# Shaping a minibinder against a DUF3331 protein

The target is a DUF3331 domain-containing protein from Comamonadaceae, and the sequence used here may be just one domain of it. Its binding site combines several strands with neighboring loops. The binder is an 88-residue minibinder.

Target: MSKLLSINARPSDGLASLTVRDSGELYSGQLWSKCKARKSGVCDASGERYRPGAEIYRPVGNSRNRSMRILAALIDNT

Starting binder: MERELKMKNGRIFEVKGEVQYDEEKDWYVIELIGDNGEKAAGLIDQKKLTLYVRYKGKVYTFDVPRVKNDDEVVKEVKKALNKVLASQ

The predicted pose of the binder on its target:
Amino acid sequence: MSKLLSINARPSDGLASLTVRDSGELYSGQLWSKCKARKSGVCDASGERYRPGAEIYRPVGNSRNRSMRILAALIDNT
Amino acid sequence: MERELKMKNGRIFEVKGEVQYDEEKDWYVIELIGDNGEKAAGLIDQKKLTLYVRYKGKVYTFDVPRVKNDDEVVKEVKKALNKVLASQ
């Protein structure tokens, strides 16, 4: 169920290196950035729903999994 | 800008798409794919003057000067990636 496999590093505030799996593809140590959600959504790590304004992480760049979202509490508080 | 990065160890990395700029964070982002299919990425945080290079699941950190355009981003990323490759 959880697509988040590990938090590899937190190189800077609001920047994380995560290992995630999506649609059978592994993204090892992928860079993710923190932002405020512009839309409601579902956390890809916990399945928890969130509303606009929630702090989330999203992949940096233009990867195939760029639509993935993870609630920031799961990254910042772990 | 240089779209095929010929590395010192003989490897070739190609820039995927465009160098991206995030105005809110003042970040440049570049994605690369090597001639053997390996992926790499670079992120320059202009406020911290720091370049993060992702390669083979690890992130390497480098001090860099402020960059002004895509050419300078590629130059700094190529320099850093050469160091990463040499450390393998």
């Amino acid at each position: 169920m959880s697509k988040l496999l590990s938090i590899n590093a937190r190189p800077s505030d609001g920047l994380a290196s995560l290992t995630v799996r999506d649609s059978g593809e592994l993204y090892s140590g992928q860079l993710w950035s923190k932002c405020k959600a512009r839309k409601s959504g579902v956390c890809d790590a916990s399945g928890e729903r969130y509303r606009p304004g929630a702090e989330i992480y999203r992949p940096v760049g233009n990867s195939r999994n760029r639509s993935m979202r993870i609630l920031a509490a799961l990254i910042d508080n772990t | 800008m240089e779209r095929e990065l010929k590395m010192k160890n003989g490897r070739i990395f190609e820039v995927k798409g465009e160098v991206q700029y995030d105005e809110e964070k003042d970040w440049y982002v570049i994605e690369l794919i090597g001639d053997n299919g390996e992926k790499a990425a670079g992120l320059i945080d202009q406020k911290k003057l720091t370049l993060y290079v992702r390669y083979k699941g690890k992130v390497y950190t480098f001090d860099v000067p402020r960059v002004k355009n895509d050419d300078e981003v590629v130059k700094e990323v190529k320099k850093a990636l050469n160091k990463v490759l040499a450390s393998q």

All structures and binding outcomes here are predictions from modeled complexes, not measurements.

At the outset, the binder's Trp27, Tyr52 and Arg54 rest against the target's strands, while its Val29, Glu31 and Leu43 meet the target loop running from Val60 to Asn62. Every mutation is in the binder. Each variant is built on and compared with the working design, the best one so far.

## The strand face and its bordering loops

Is the Y52F + G57D variant predicted to bind the target more strongly?

Result: No, it appears comparable, and neither mutation is kept. Like the tyrosine, Phe52 lies against target Pro11 and Leu15 from a binder strand, and it also meets Ser12. In a binder loop, Asp57 only grazes the area around target Ser28, much as glycine does. The ring at 52 may matter more than its hydroxyl here, though the two mutations could mask each other.

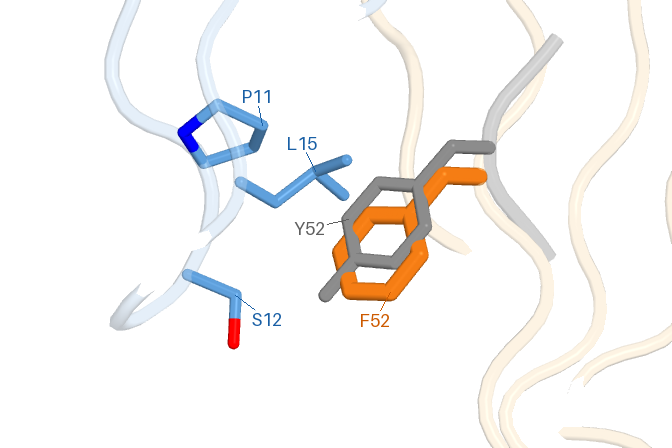
Y52F beside target Pro11, Ser12 and Leu15, with the old side chain in gray, the new one in orange and target residues in blue. Only one of the repeated predictions is pictured each time, with dashes for its possible hydrogen bonds; some don't hold up in repeat predictions, and the text doesn't count them.

If V29T goes into the binder, is the modeled complex more or less stable?

Result: Much less stable. The binder's Val29 sits on a strand and presses against target Val60. Threonine has nearly the same shape but swaps a methyl for a hydroxyl, and the model no longer places the binder reliably. A polar group is probably costly against this nonpolar partner.

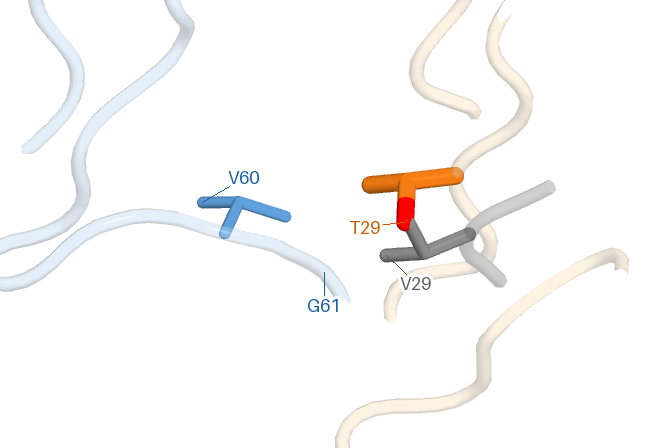
V29T near target Val60 and Gly61.

Does G57L increase, decrease or leave unchanged the predicted binding?

Result: It increases it greatly, and G57L enters the working design. Leucine settles against target Ser28, which glycine only brushes, plausibly filling empty space. Elsewhere, binder Gln20 reaches target Gly61, binder Glu24 forms a salt bridge with target Arg38, and binder Tyr52 hydrogen-bonds to target Ser12. The binder's Arg54 loses its packing on target Gln30.

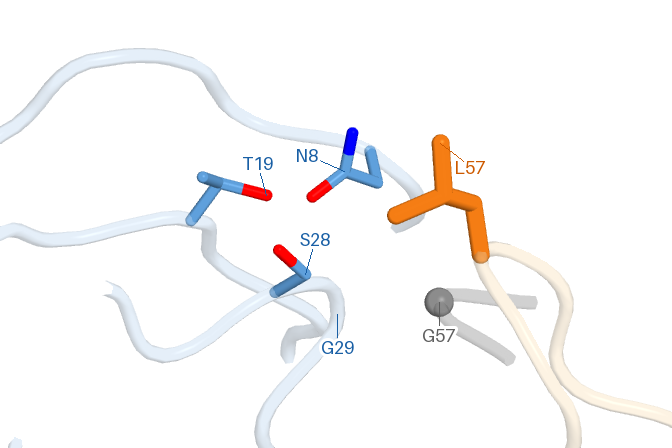
G57L with target Asn8, Thr19, Ser28 and Gly29.

Should E31Y be considered a predicted downgrade from the working design?

Result: Yes, a large one. The binder's Glu31, on a strand, lies over target Gly61 and hydrogen-bonds to the backbone of Asn62. Tyrosine keeps the Gly61 contact but bonds to the backbone of Val60 instead. This loop may suit the carboxylate and its Asn62 bond better than a bulky ring.

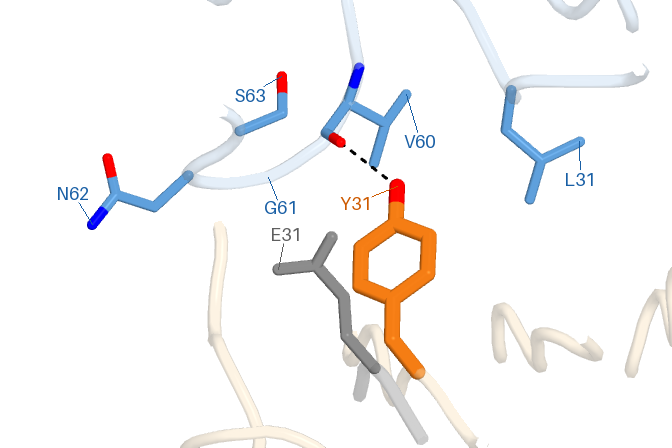
E31Y beside target Val60, Gly61, Asn62 and Ser63.

Might the V59L variant be expected to bind more poorly?

Result: Yes, much poorer binding is expected. The binder's Val59 touches target Pro11 from a strand, and with leucine no dependable binding arrangement emerges. Both residues are hydrophobic, so shape is the likely issue: leucine reaches farther and is generally less suited to strands.

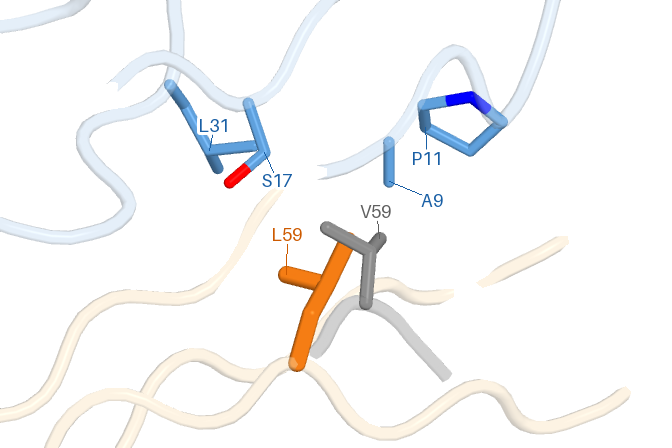
V59L with target Ala9, Pro11, Ser17 and Leu31.

What is the expected effect of A41L + R54Q on binding?

Result: It is expected to enhance binding greatly, and both mutations join G57L in the working design. Both lie on binder strands. Ala41 hardly reaches target Leu31, whereas Leu41 packs against it and Val60.

Arg54 hydrogen-bonds to the backbone of target Ser28 and Gly29. The shorter, neutral Gln54 keeps the Gly29 bond, trades the other for one to Ser17, and lies along Gly29, Gln30 and Leu31. Binder Leu43 also gains target Leu31, while binder Gln20 leaves target Gly61. The center seems to fit more closely, but neither mutation can be credited alone.

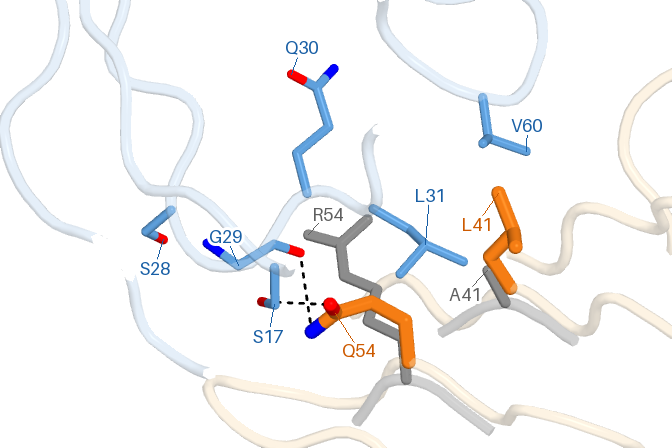
A41L + R54Q with target Ser17, Ser28, Gly29, Gln30, Leu31 and Val60.

## Around target Ser28 and the Val60 loop

Is the L57I variant predicted to bind more strongly?

Result: No, it appears to bind more weakly. Isoleucine only skims target Ser28 and its surroundings, where leucine makes firm contact. Binder Leu41 and Leu43 come off target Leu31, and binder Gln54 loses target Ser17. New contacts, including binder Lys48 with target Ser12 and binder Val59 with target Leu31, apparently do not compensate. Branching nearer the backbone may change how the binder sits.

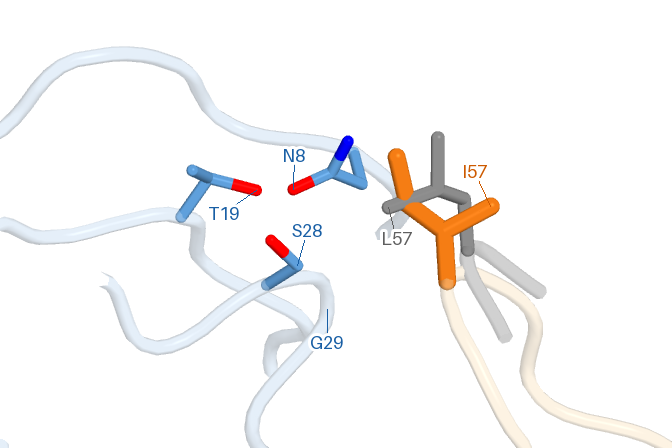
L57I with target Asn8, Thr19, Ser28 and Gly29.

With E31D + K56L, is the modeled complex more or less stable?

Result: Much less stable. Asp31 keeps the charge and the bond to the backbone of target Asn62, but no longer covers Gly61. Binder loop residue Lys56 grazes target Ser28 and Gly29, while Leu56 makes no lasting contact. Among other rearrangements, the salt bridge to target Arg38 and the bond to target Ser17 disappear. Glutamate's extra length may matter, although K56L could contribute to the loss.

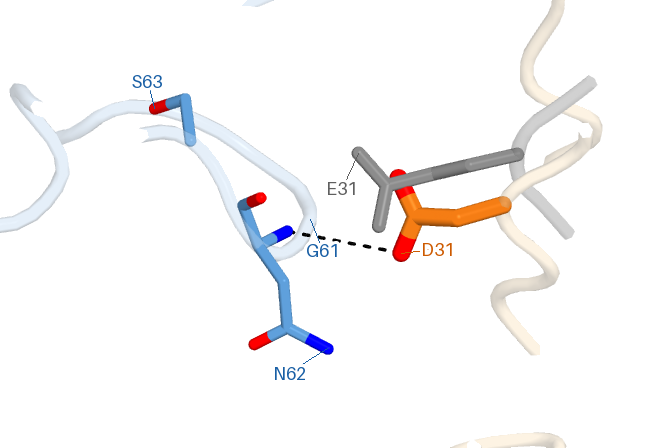
E31D beside target Gly61, Asn62 and Ser63.

Is predicted binding increased, decreased or unchanged by E31L + K48E?

Result: It is sharply decreased, and the binder's placement becomes uncertain. Leucine's side chain cannot reproduce the hydrogen bond from Glu31 to target Asn62. K48E reverses the charge of a binder loop residue that only lightly touches target Ser12 in the working design. The lost bond is a plausible cause, but the two effects cannot be separated.

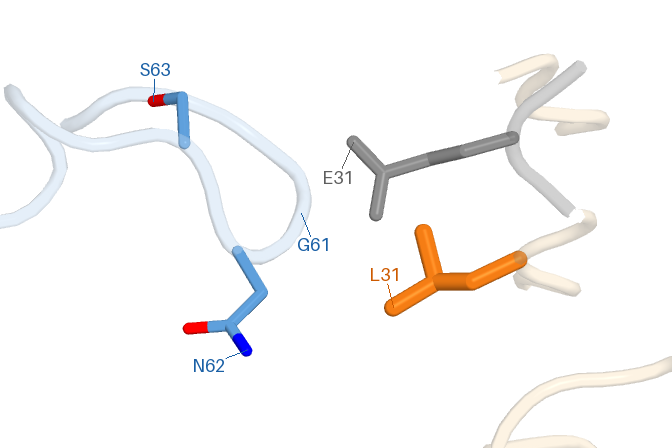
E31L near target Gly61, Asn62 and Ser63.

Is V29R a predicted downgrade from the working design?

Result: Yes, a severe one, with no trustworthy model of the complex. A long, charged side chain replaces the compact valine that meets target Val60. Together with V29T, this suggests that binder position 29 needs a nonpolar surface.

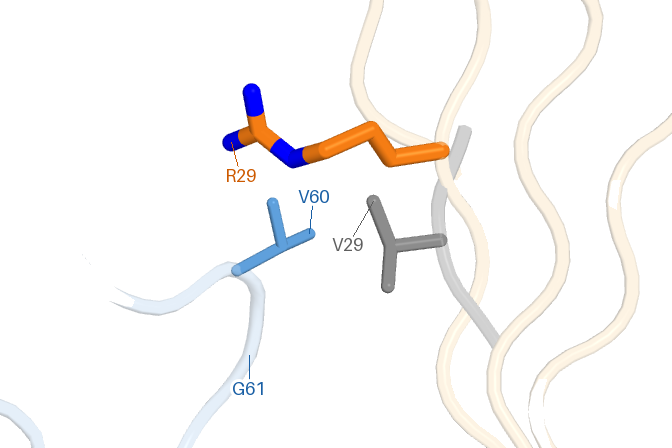
V29R near target Val60 and Gly61.

## The central strand and the rim

Might L41Q be expected to make binding poorer?

Result: No, binding should be similar, and Leu41 stays. Gln41 gives up target Val60 but still packs against Leu31 and adds a hydrogen bond to its backbone. That bond may offset the losses, which also include the Arg38 salt bridge, binder Glu31's contact with target Gly61 and binder Gln54's bond to target Gly29. Position 41 seems able to take a polar residue that finds a partner.

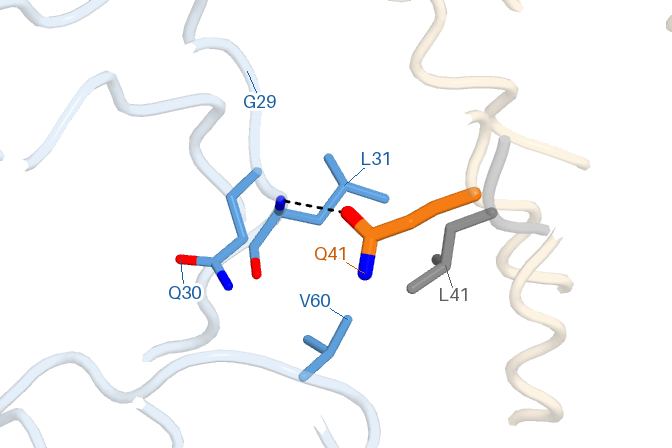
L41Q with target Gly29, Gln30, Leu31 and Val60.

What effect is W27Q expected to have on binding?

Result: It is expected to diminish binding greatly. From its strand, the binder's Trp27 covers target Leu15 and Ser33, while glutamine holds no consistent contact. The salt bridge to target Arg38 goes too, as does binder Gln54's packing on target Gly29. The broad indole ring probably buries surface that a smaller, polar side chain cannot.

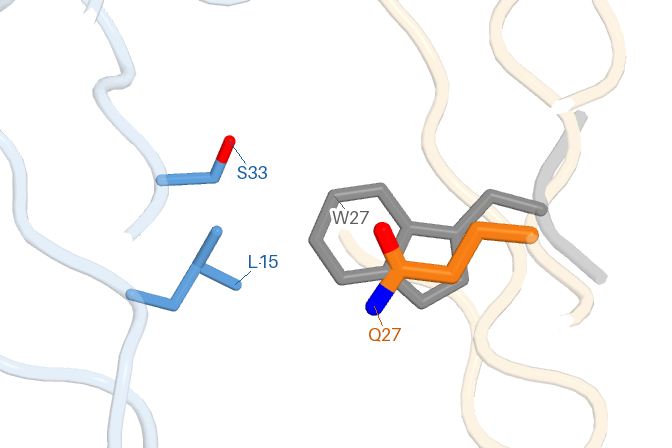
W27Q beside target Leu15 and Ser33.

Is the K56H variant predicted to bind more strongly?

Result: No, it appears comparable, and Lys56 is retained. Both side chains make only glancing contact with target Ser28 and Gly29, which may explain the tolerance. Binder Leu41 loses its packing on target Leu31 without an evident penalty.

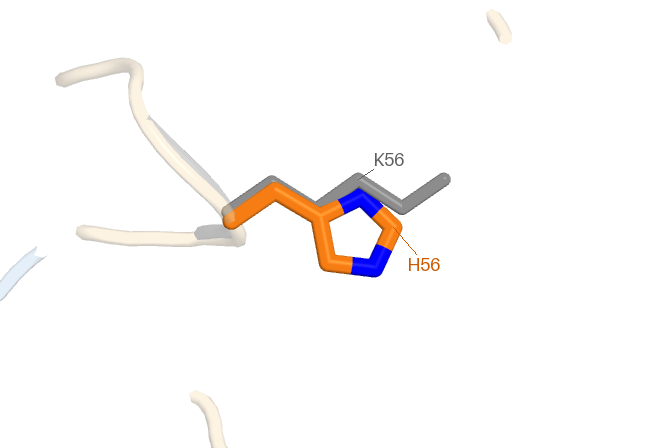
K56H, with no target residue close enough to be drawn.

Does K25N make the modeled complex more or less stable?

Result: Less stable. The binder's Lys25 reaches from a loop to hydrogen-bond with the backbone of target Lys34. Asparagine makes no persistent contact, probably because it is too short. Binder Gln54 also loses its packing against target Gln30.

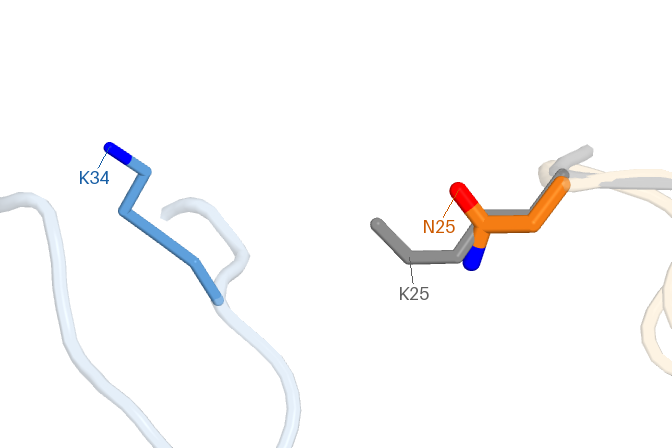
K25N near target Lys34.

## The binder loop facing target Ser28

Does E31P + L57Y increase, decrease or leave unchanged the predicted binding?

Result: It decreases it greatly. Tyr57 still rests on target Ser28, but Pro31 loses both target Gly61 and Asn62, and binder Gln54 loses its bond to target Gly29. Proline has no backbone NH and often disrupts strands. That makes it a likely cause, though tyrosine is not tested alone.

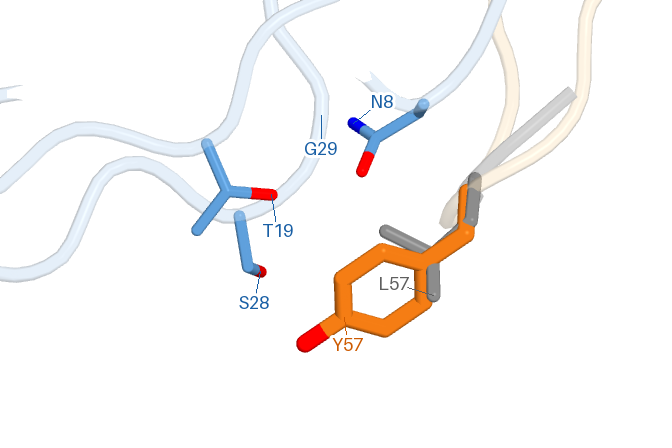
L57Y with target Asn8, Thr19, Ser28 and Gly29.

Should D22G + L57F be considered a predicted downgrade?

Result: Yes, a large one. The binder's Asp22, on a strand, only brushes target Arg58, and glycine keeps no stable contact. Phe57 meets target Tyr27 as well as Ser28, but the binder shifts position. It gains contacts with target Pro11, Ser12 and Leu15, while its Leu41 and Leu43 leave target Leu31 and the Arg38 salt bridge breaks. Either the larger ring or a strand loosened by glycine could be responsible.

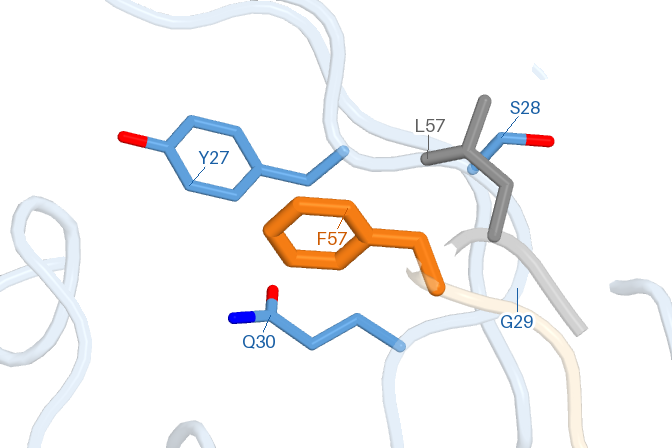
L57F with target Tyr27, Ser28, Gly29 and Gln30, showing the old binder laid onto the new pose.

## The interface as a whole

The best design carries A41L + R54Q + G57L. It is predicted to bind far better than the starting binder, and its interface is modeled with confidence.

Final binder: MERELKMKNGRIFEVKGEVQYDEEKDWYVIELIGDNGEKALGLIDQKKLTLYVQYKLKVYTFDVPRVKNDDEVVKEVKKALNKVLASQ

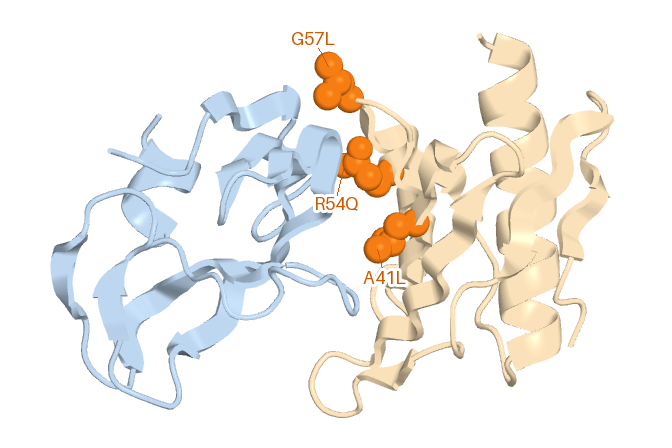
The whole final complex, with the target in pale blue, the binder in pale orange and side chains that differ from the start as orange spheres.

The predictions favor close, mostly nonpolar packing with a few well-placed hydrogen bonds. On the binder, that means a broad aromatic at 27 for target Leu15 and Ser33, and compact valines at 29 and 59 for target Val60 and Pro11. Leucine at 57 fits target Ser28 better than glycine or isoleucine does.

At the center, the favored design sets binder Leu41 and Leu43 against target Leu31 and Val60, with glutamine a comparable choice at 41. Binder Gln54, favored as part of a pair with Leu41, bonds to target Ser17 and Gly29. Binder position 52 supplies a ring for target Pro11 and Leu15.

Toward the edges, the predictions favor binder Glu31 for the backbone of target Asn62 and binder Lys25 for that of target Lys34. The salt bridge from binder Glu24 to target Arg38 can be lost with little predicted change, and binder position 56 accepts histidine.

The models argue against polar or charged side chains at 29, leucine at 59, and smaller polar replacements at 25 or 27. Every variant that replaces Glu31 also fares much worse, though only tyrosine is tested alone. Aromatics at 57 appear only in unfavorable pairs, so their own effect remains open.